Editing a minibinder against an IrrE N-terminal-like domain protein

The target is an IrrE N-terminal-like domain-containing protein from Chloroflexota.

Target sequence: MITITREEREWFLRNLAQGLIEYMGAASPPIEVEEMLQHPPDIFGLDFGVVDMYSNLWDATFARPPSRRGSIFVRVNLTPVQRRFALAREILSAMITSKHGQVLGLGDILMDWLQESAEYFARHLLAPEPMVEVFQENGSDPVRFAKEFGIPKEIAEKRLNDVIL

Starting binder: RRRRSKYGDAADEAARRTLVRLFLRFMIRAHGREAVMERIRRELGEDYYRRAERDVEEMEAEDARGEGSPAERRRRAAQ

Structure prediction before any mutation:
């Protein structure tokens, strides 16, 4: 039985994020994930819907009914910054439940770590390493980072502390 | 089933190639080549299997020459 290490999982998640950055042709932050979700890569097999919801429990969640189209449900009243991160977090669930994700058994490896993986993926999608390297040429202030990348300050702090090897 | 993408057909094809290969590398590492390829053949059919087989062969050839996927080259550069 082969077990995927945390380092291998993080490598996969970073490269998955980078593949989406390349798809969008994004050269600078902020990363417009909601726009991408209106035009996702064909590998996901379906257009994703983004639907506002009223919720006291979650900022966002993903559901794919038996009819195959998935939707990300996002809480009304989120700030644009909160919304960006909430949407980005749910993209991994959409990939796991896609035809390719299902056939290849991606869930078998990631479901036990789904929350951690989704947050790691979202941080690296919204703050890709090449853009972070450019940003850091002028220091690593988390408040300035969060503003430039359009992400919550707590997420900016986590991203700046991620060790990448 | 023609889709319309603001990013263009070329971006979509490049993304598909990059992402499919990333999935294959990851899953082959996790389950082994034969298990993954047989699952693709059974669940996605012969045409998909043939394309996946070509992708795996190309990736193995690139690895033997010290070349990597764009994602792998970026990972090495980020180290």
């Amino acid at each position: 039985m082969i077990t995927i290490t945390r380092e291998e999982r993080e490598w996969f998640l970073r490269n998955l994020a980078q593949g989406l950055i390349e798809y969008m042709g994004a050269a600078s932050p902020p990363i417009e994930v909601e726009e991408m979700l209106q035009h996702p890569p064909d590998i996901f097999g379906l257009d994703f819907g983004v639907v506002d919801m009223y919720s006291n429990l979650w900022d966002a969640t993903f559901a794919r009914p038996p009819s195959r189209r998935g939707s990300i449900f996002v809480r009304v009243n989120l700030t644009p910054v909160q919304r960006r991160f909430a949407l980005a977090r749910e993209i991994l669930s959409a990939m796991i439940t896609s035809k390719h994700g299902q056939v290849l058994g991606l869930g078998d490896i990631l479901m036990d770590w789904l929350q951690e993986s989704a947050e790691y993926f979202a941080r690296h999608l919204l703050a890709p390493e090449p853009m972070v390297e450019v940003f850091q040429e002028n220091g690593s202030d988390p408040v300035r980072f969060a503003k430039e990348f359009g992400i919550p300050k707590e997420i900016a702090e986590k991203r700046l502390n991620d060790v990448i090897l | 089933r023609r889709r319309r993408s603001k990013y263009g057909d070329a971006a979509d094809e490049a993304a598909r190639r990059t992402l499919v290969r990333l999935f294959l590398r990851f899953m082959i590492r996790a389950h082994g080549r034969e298990a993954v390829m047989e699952r693709i053949r059974r669940e996605l059919g012969e045409d998909y299997y043939r394309r996946a087989e070509r992708d795996v062969e190309e990736m193995e050839a690139e690895d033997a020459r010290g070349e990597g996927s764009p994602a792998e080259r970026r990972r090495r550069a980020a180290q």

All structures and binding effects here are computed estimates, untested by experiment.

Q: Might the F26L and E67L design be expected to bind the target more poorly?

A: Yes, poorer binding is expected, so the starting binder remains the current lead. In the binder's first helix, Leu26 keeps the phenylalanine's contacts with target Ile4 and Phe12 but loses Leu106 and Ile109. Loop position 67 makes no steady contact either way, though its edit may still contribute.

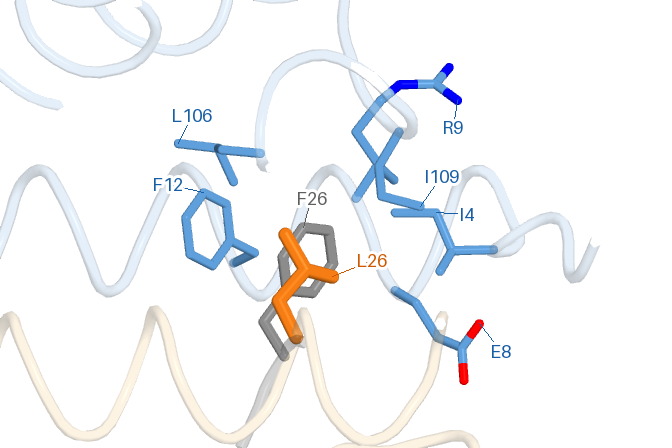
F26L near target Ile4, Phe12, Leu106 and Ile109, with the old side chain gray, the new one orange and target residues blue. In every panel, a dashed line is a polar contact in that particular model; only those that persist from model to model count as bonds in the text.

Q: Would F26I and H31R help or hurt the predicted interaction?

A: Help, and both edits carry forward. Ile26 touches target Ile4, Phe12 and Ile109, giving up Leu106. Farther along the helix, His31 only grazes the target, whereas Arg31 forms a salt bridge with target Asp108. That charge pair plausibly helps, but neither edit is tested alone.

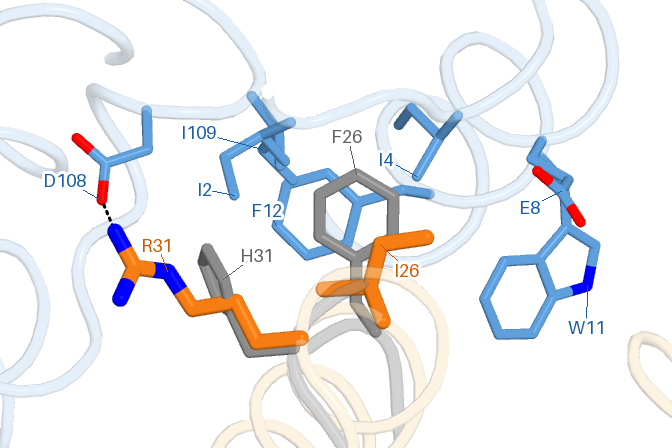
F26I and H31R near target Ile4, Phe12, Asp108 and Ile109.

Q: After L44Q and E72M, is the binder expected to bind more or less avidly?

A: Apparently neither, and the current lead stays. In the second helix, polar Gln44 keeps the leucine's contact with target Val103 but loses Lys99. Position 72, in the fourth helix, has no lasting contact before or after.

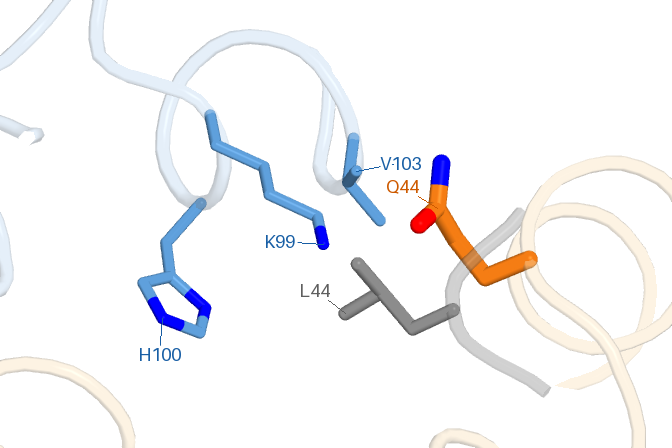
L44Q beside target Lys99, His100 and Val103.

Q: Are R3S and A15S predicted to strengthen or weaken binding?

A: They are predicted to weaken it and are dropped. Ser3 loses the loop arginine's faint contact with target Gln38 and His39. Ser15 still meets target Tyr23, though serine may suit an aromatic neighbor, and a helix, less well than alanine.

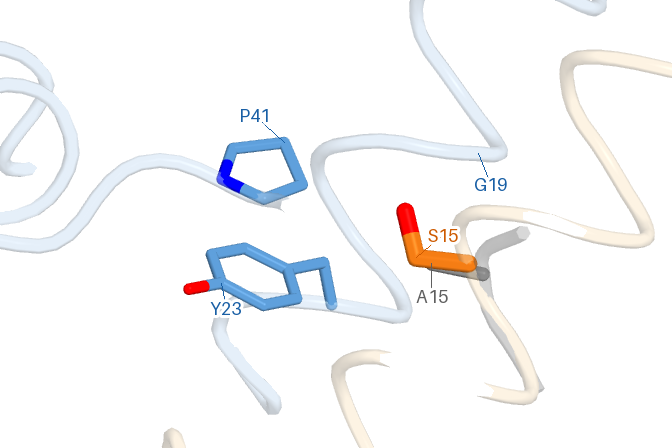
A15S beside target Gly19, Tyr23 and Pro41.

Q: Is predicted binding impaired by S5I and V20L?

A: No, it's preserved, but the edits are not kept. Ile5 cannot make the loop serine's hydrogen bond to target Tyr23. Leu20, like the valine it replaces, only brushes the target.

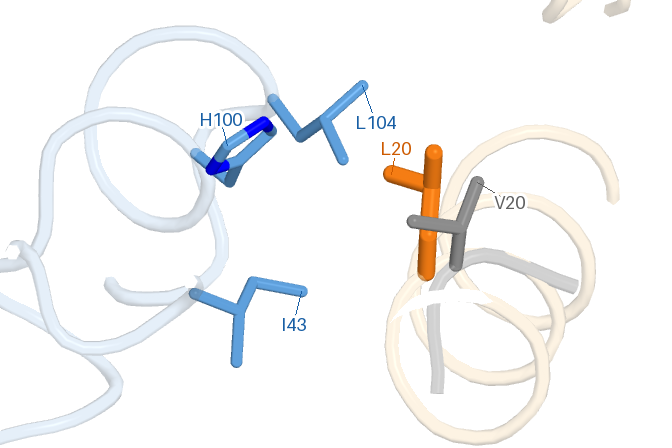
V20L near target Ile43, His100 and Leu104.

Q: Might R31K and R39K be expected to make binding poorer?

A: No; binding should be similar, and the current lead stands. Lys31 preserves the salt bridge to target Asp108, suggesting that either positive side chain serves. Lys39 keeps a hydrogen bond to the target backbone at Val103 but loses the one at Gln102.

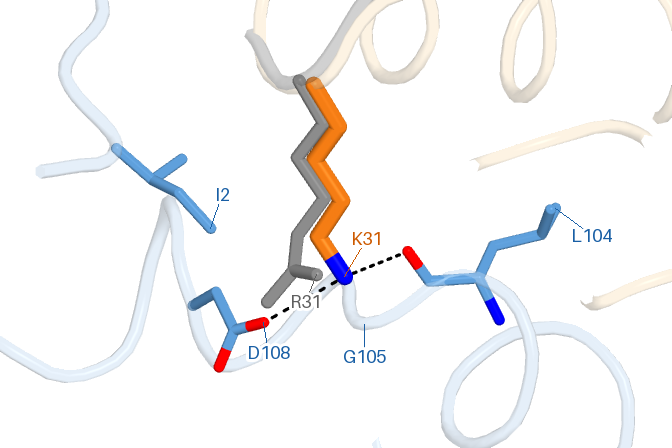
R31K near target Ile2 and Asp108.

Q: Would M27A and E43F help or hurt the modeled interaction?

A: Help, making this the current lead. Met27 reaches target Leu104, Gly105, Leu106 and Ile109, while little Ala27 touches only Leu104. Meanwhile, binder Phe23, a helical turn away, gains target Met95 and Gly101, perhaps because it has more room. Phe43 meets target Val103 as the glutamate does, but offers a more hydrophobic surface. Either edit could supply the gain.

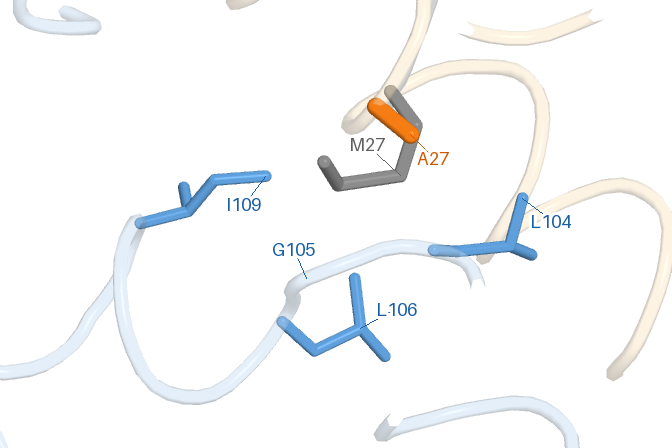
M27A beside target Leu104, Gly105, Leu106 and Ile109.

Q: After F43E and A71S, is the binder predicted to bind more or less avidly?

A: Less avidly, it seems, so Phe43 and Ala71 stay. Glu43 puts a charge back against target Val103, while Ser71 settles against target Glu8, which the alanine only skims. This fits a hydrophobic preference at binder position 43, though A71S could also be responsible.

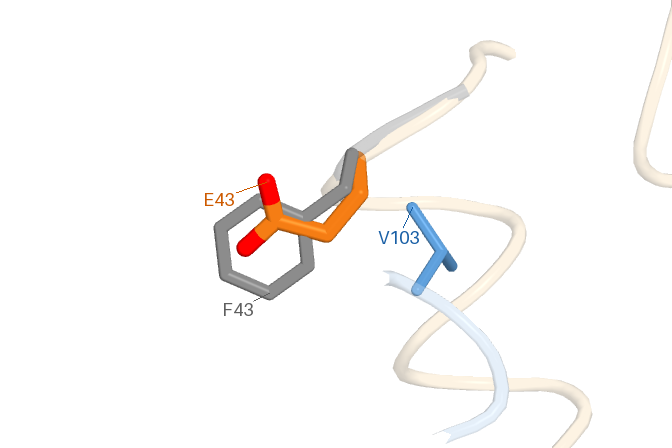
F43E beside target Val103.

Q: Is the R29V and A71S design predicted to strengthen or weaken binding?

A: It is predicted to weaken it and is set aside. Val29 still touches target Glu8 but cannot make the arginine's salt bridge. Ser71 adds hydrogen bonding to that same glutamate, apparently without making up the difference.

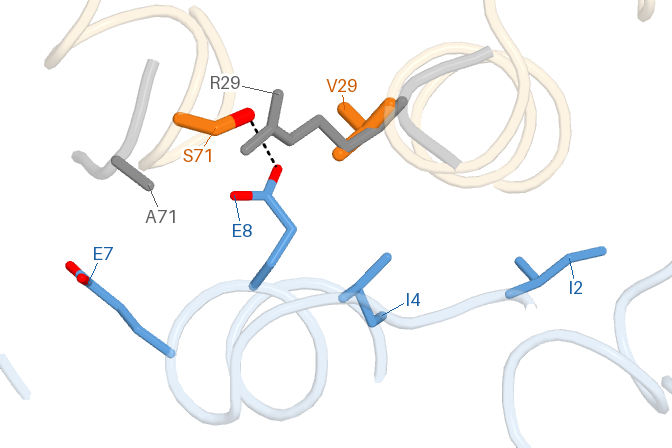
R29V and A71S near target Ile4, Glu7 and Glu8.

Q: Is modeled binding impaired by F23T and E67L?

A: Yes, impaired, and the current lead holds. From the first helix, Phe23 fills a largely hydrophobic target pocket lined by Phe12, Leu16, Met95, His100, Gly101, Leu104 and Leu106. Thr23 hydrogen-bonds to His100 but otherwise reaches only Phe12 and Leu106, probably leaving the pocket underfilled. Binder position 67 again makes no steady contact.

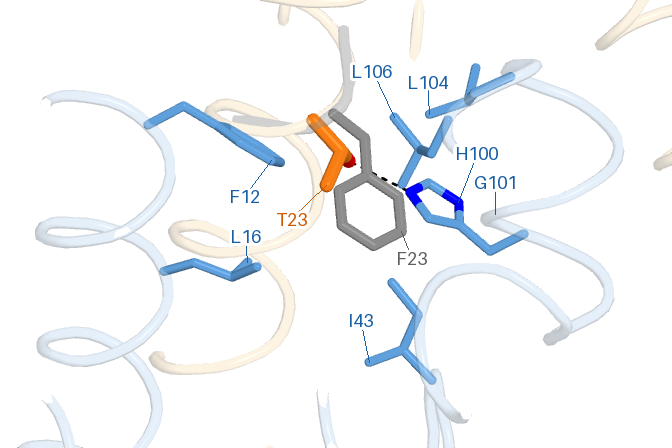
F23T among target Phe12, Leu16, His100, Leu104 and Leu106.

Q: Might the F23I and R74P design be expected to bind more poorly?

A: Yes, poorer binding is expected, and neither edit is kept. Ile23 is hydrophobic but retains only target Phe12, Met95 and Leu104 from the ring's contacts. Pro74 removes a salt bridge to target Glu7 and may disturb the binder's fourth helix.

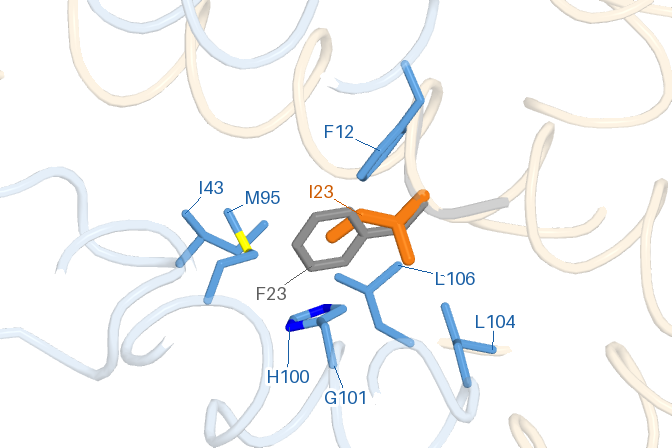
F23I among target Phe12, Met95, His100 and Leu104.

Q: Would R16T and P70N help or hurt the predicted interaction?

A: Hurt, so both are discarded. Binder position 16 only skims the target with either side chain. Pro70 rests against target Trp11, a contact Asn70 loses, and the salt bridges from nearby binder Arg74 and Arg75 to target Glu7 and Glu8 disappear too. The fourth helix may sit less securely.

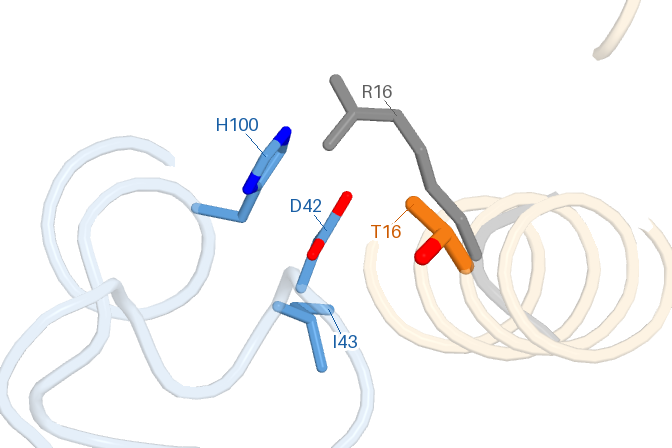
R16T near target Asp42, Ile43 and His100.

Q: After F23T and R29K, is the binder expected to bind more or less avidly?

A: Less avidly, it seems, leaving the current lead in place. Lys29 keeps the salt bridge to target Glu8, without the arginine's close packing. Thr23 again gives up much of the pocket, making it the likelier cause.

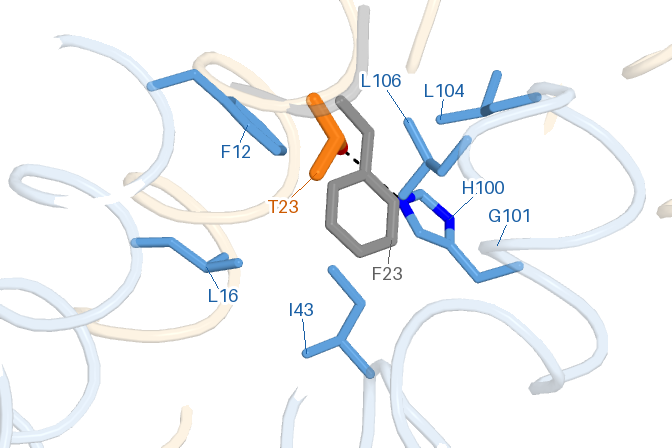
F23T beside target Phe12, His100 and Leu106.

Q: Are F23I and A30V predicted to strengthen or weaken binding?

A: They are predicted to weaken it greatly and are dropped. Ile23 now touches only target Phe12, Phe44 and Leu104. Ala30 nestles against target Met1 and Ile109 and shares a backbone hydrogen bond with Ile2. Val30 loses that bond and makes only glancing contact, perhaps because its branched side chain prevents a close approach.

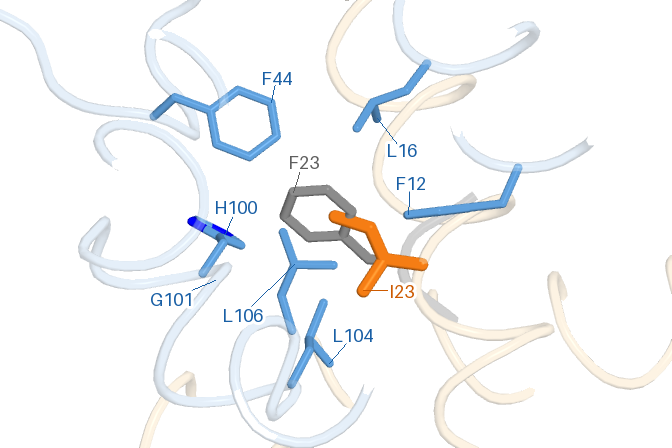
F23I among target Phe12, Phe44 and Leu104.

Q: Is predicted binding impaired by D12V and P70I?

A: Yes, severely, so the current lead stays. Binder Asp12 hydrogen-bonds to the backbone of target Asp42 despite their like charges. Val12 removes both the repulsion and the bond, touching target Tyr23 instead. Ile70 loses the proline's contact with target Trp11, so either edit could be costly.

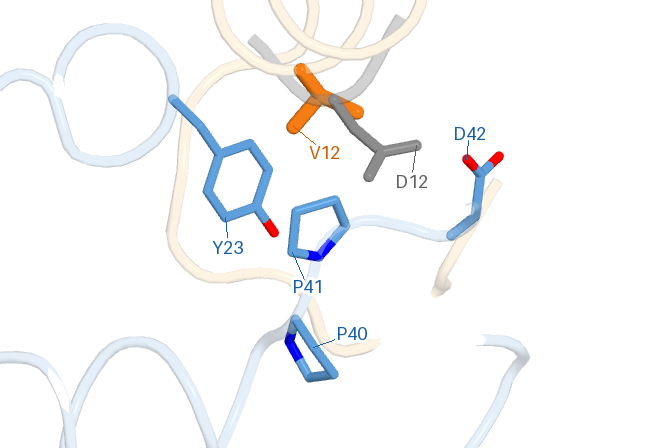
D12V near target Tyr23, Pro41 and Asp42.

Q: Might F23T and R31A be expected to make binding poorer?

A: Yes, far poorer binding is expected, and both are rejected. Thr23 again trades broad pocket contact for a hydrogen bond to target His100, while Ala31 loses target Met1 and the Asp108 salt bridge. The drop exceeds those of the other F23T designs, suggesting that Arg31 matters.

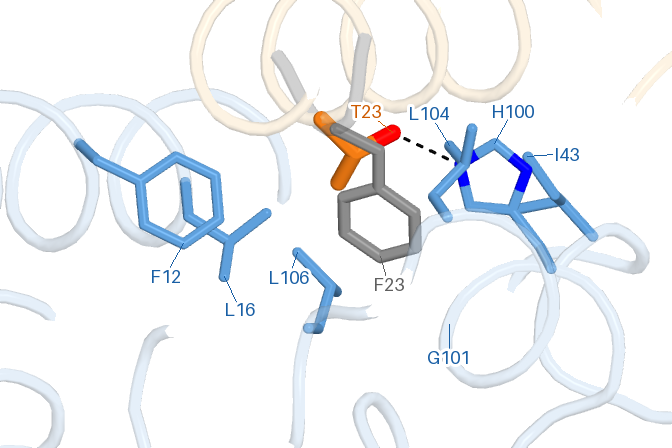
F23T near target Phe12, Leu16, His100 and Leu106.

Q: Would F23V and I26F help or hurt the modeled interaction?

A: Hurt, badly, and neither carries forward. Val23 reaches only target Phe12, Phe44 and Leu106. Phe26 adds target Leu106 and Leu110 to the isoleucine's contacts, but a ring here apparently cannot replace one at position 23.

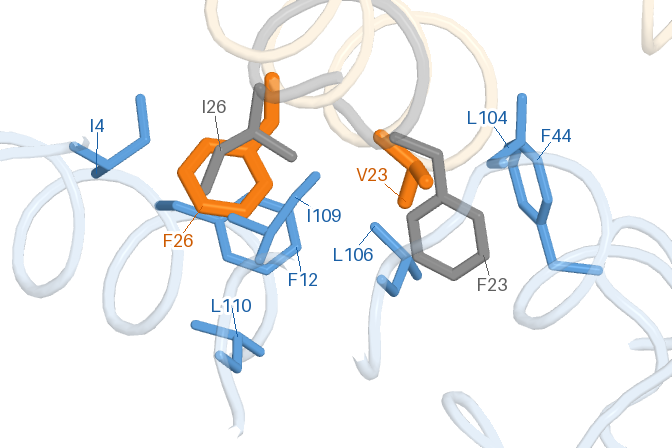
F23V and I26F among target Phe12, Phe44, Leu106 and Leu110.

Q: After I26L and Y48E, is the binder predicted to bind more or less avidly?

A: More avidly, it seems, and both edits are kept. Leu26 retains target Ile4, Phe12 and Ile109 and adds Leu110. In the third helix, Glu48 hydrogen-bonds to target His100, which Tyr48 merely touches in the preceding lead. A carboxylate suits histidine, but the credit cannot be divided. Leu26 also appears in the unfavorable first design, so its value may depend on the surrounding sequence.

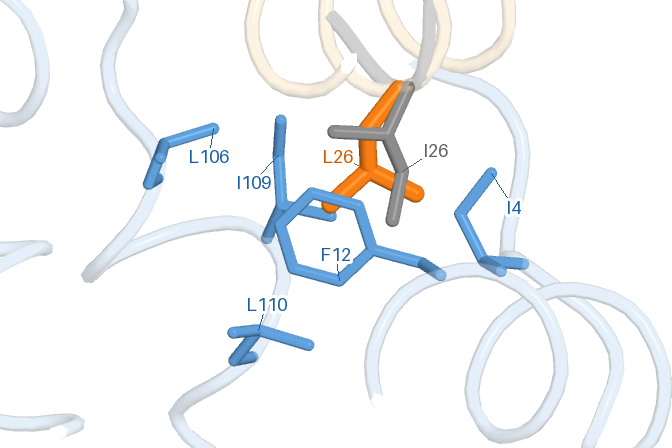
I26L among target Ile4, Phe12, Ile109 and Leu110.

This design is the best overall. It differs from the start by F26L, M27A, H31R, E43F and Y48E, and is predicted to bind far better.

Final binder: RRRRSKYGDAADEAARRTLVRLFLRLAIRARGREAVMERIRRFLGEDEYRRAERDVEEMEAEDARGEGSPAERRRRAAQ

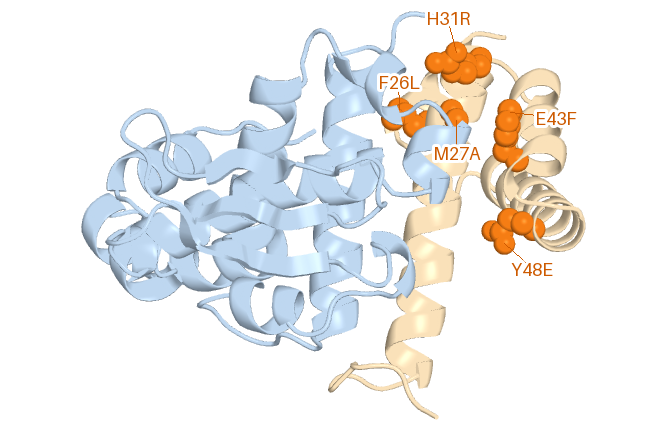
The final complex, with the target pale blue, the binder pale orange and side chains that differ from the start as orange spheres.

The predictions favor a binder whose first helix presents a hydrophobic face to the region around target Phe12, Leu16 and Leu104. Phe23 appears central, since every design replacing it fares worse, although always alongside another edit. Around it, the best binder has Leu19, Leu22, an aliphatic side chain at 26 and small alanines at 27 and 30, with Phe43 covering target Val103 from the second helix.

At the edges, the predictions favor positive side chains at binder positions 31, 29 and 74, facing target Asp108, Glu8 and Glu7 respectively, and a hydrogen-bond partner at 48 for target His100. They argue against shrinking Phe23, enlarging Ala30, removing those salt bridges, or replacing binder Pro70 and possibly Asp12.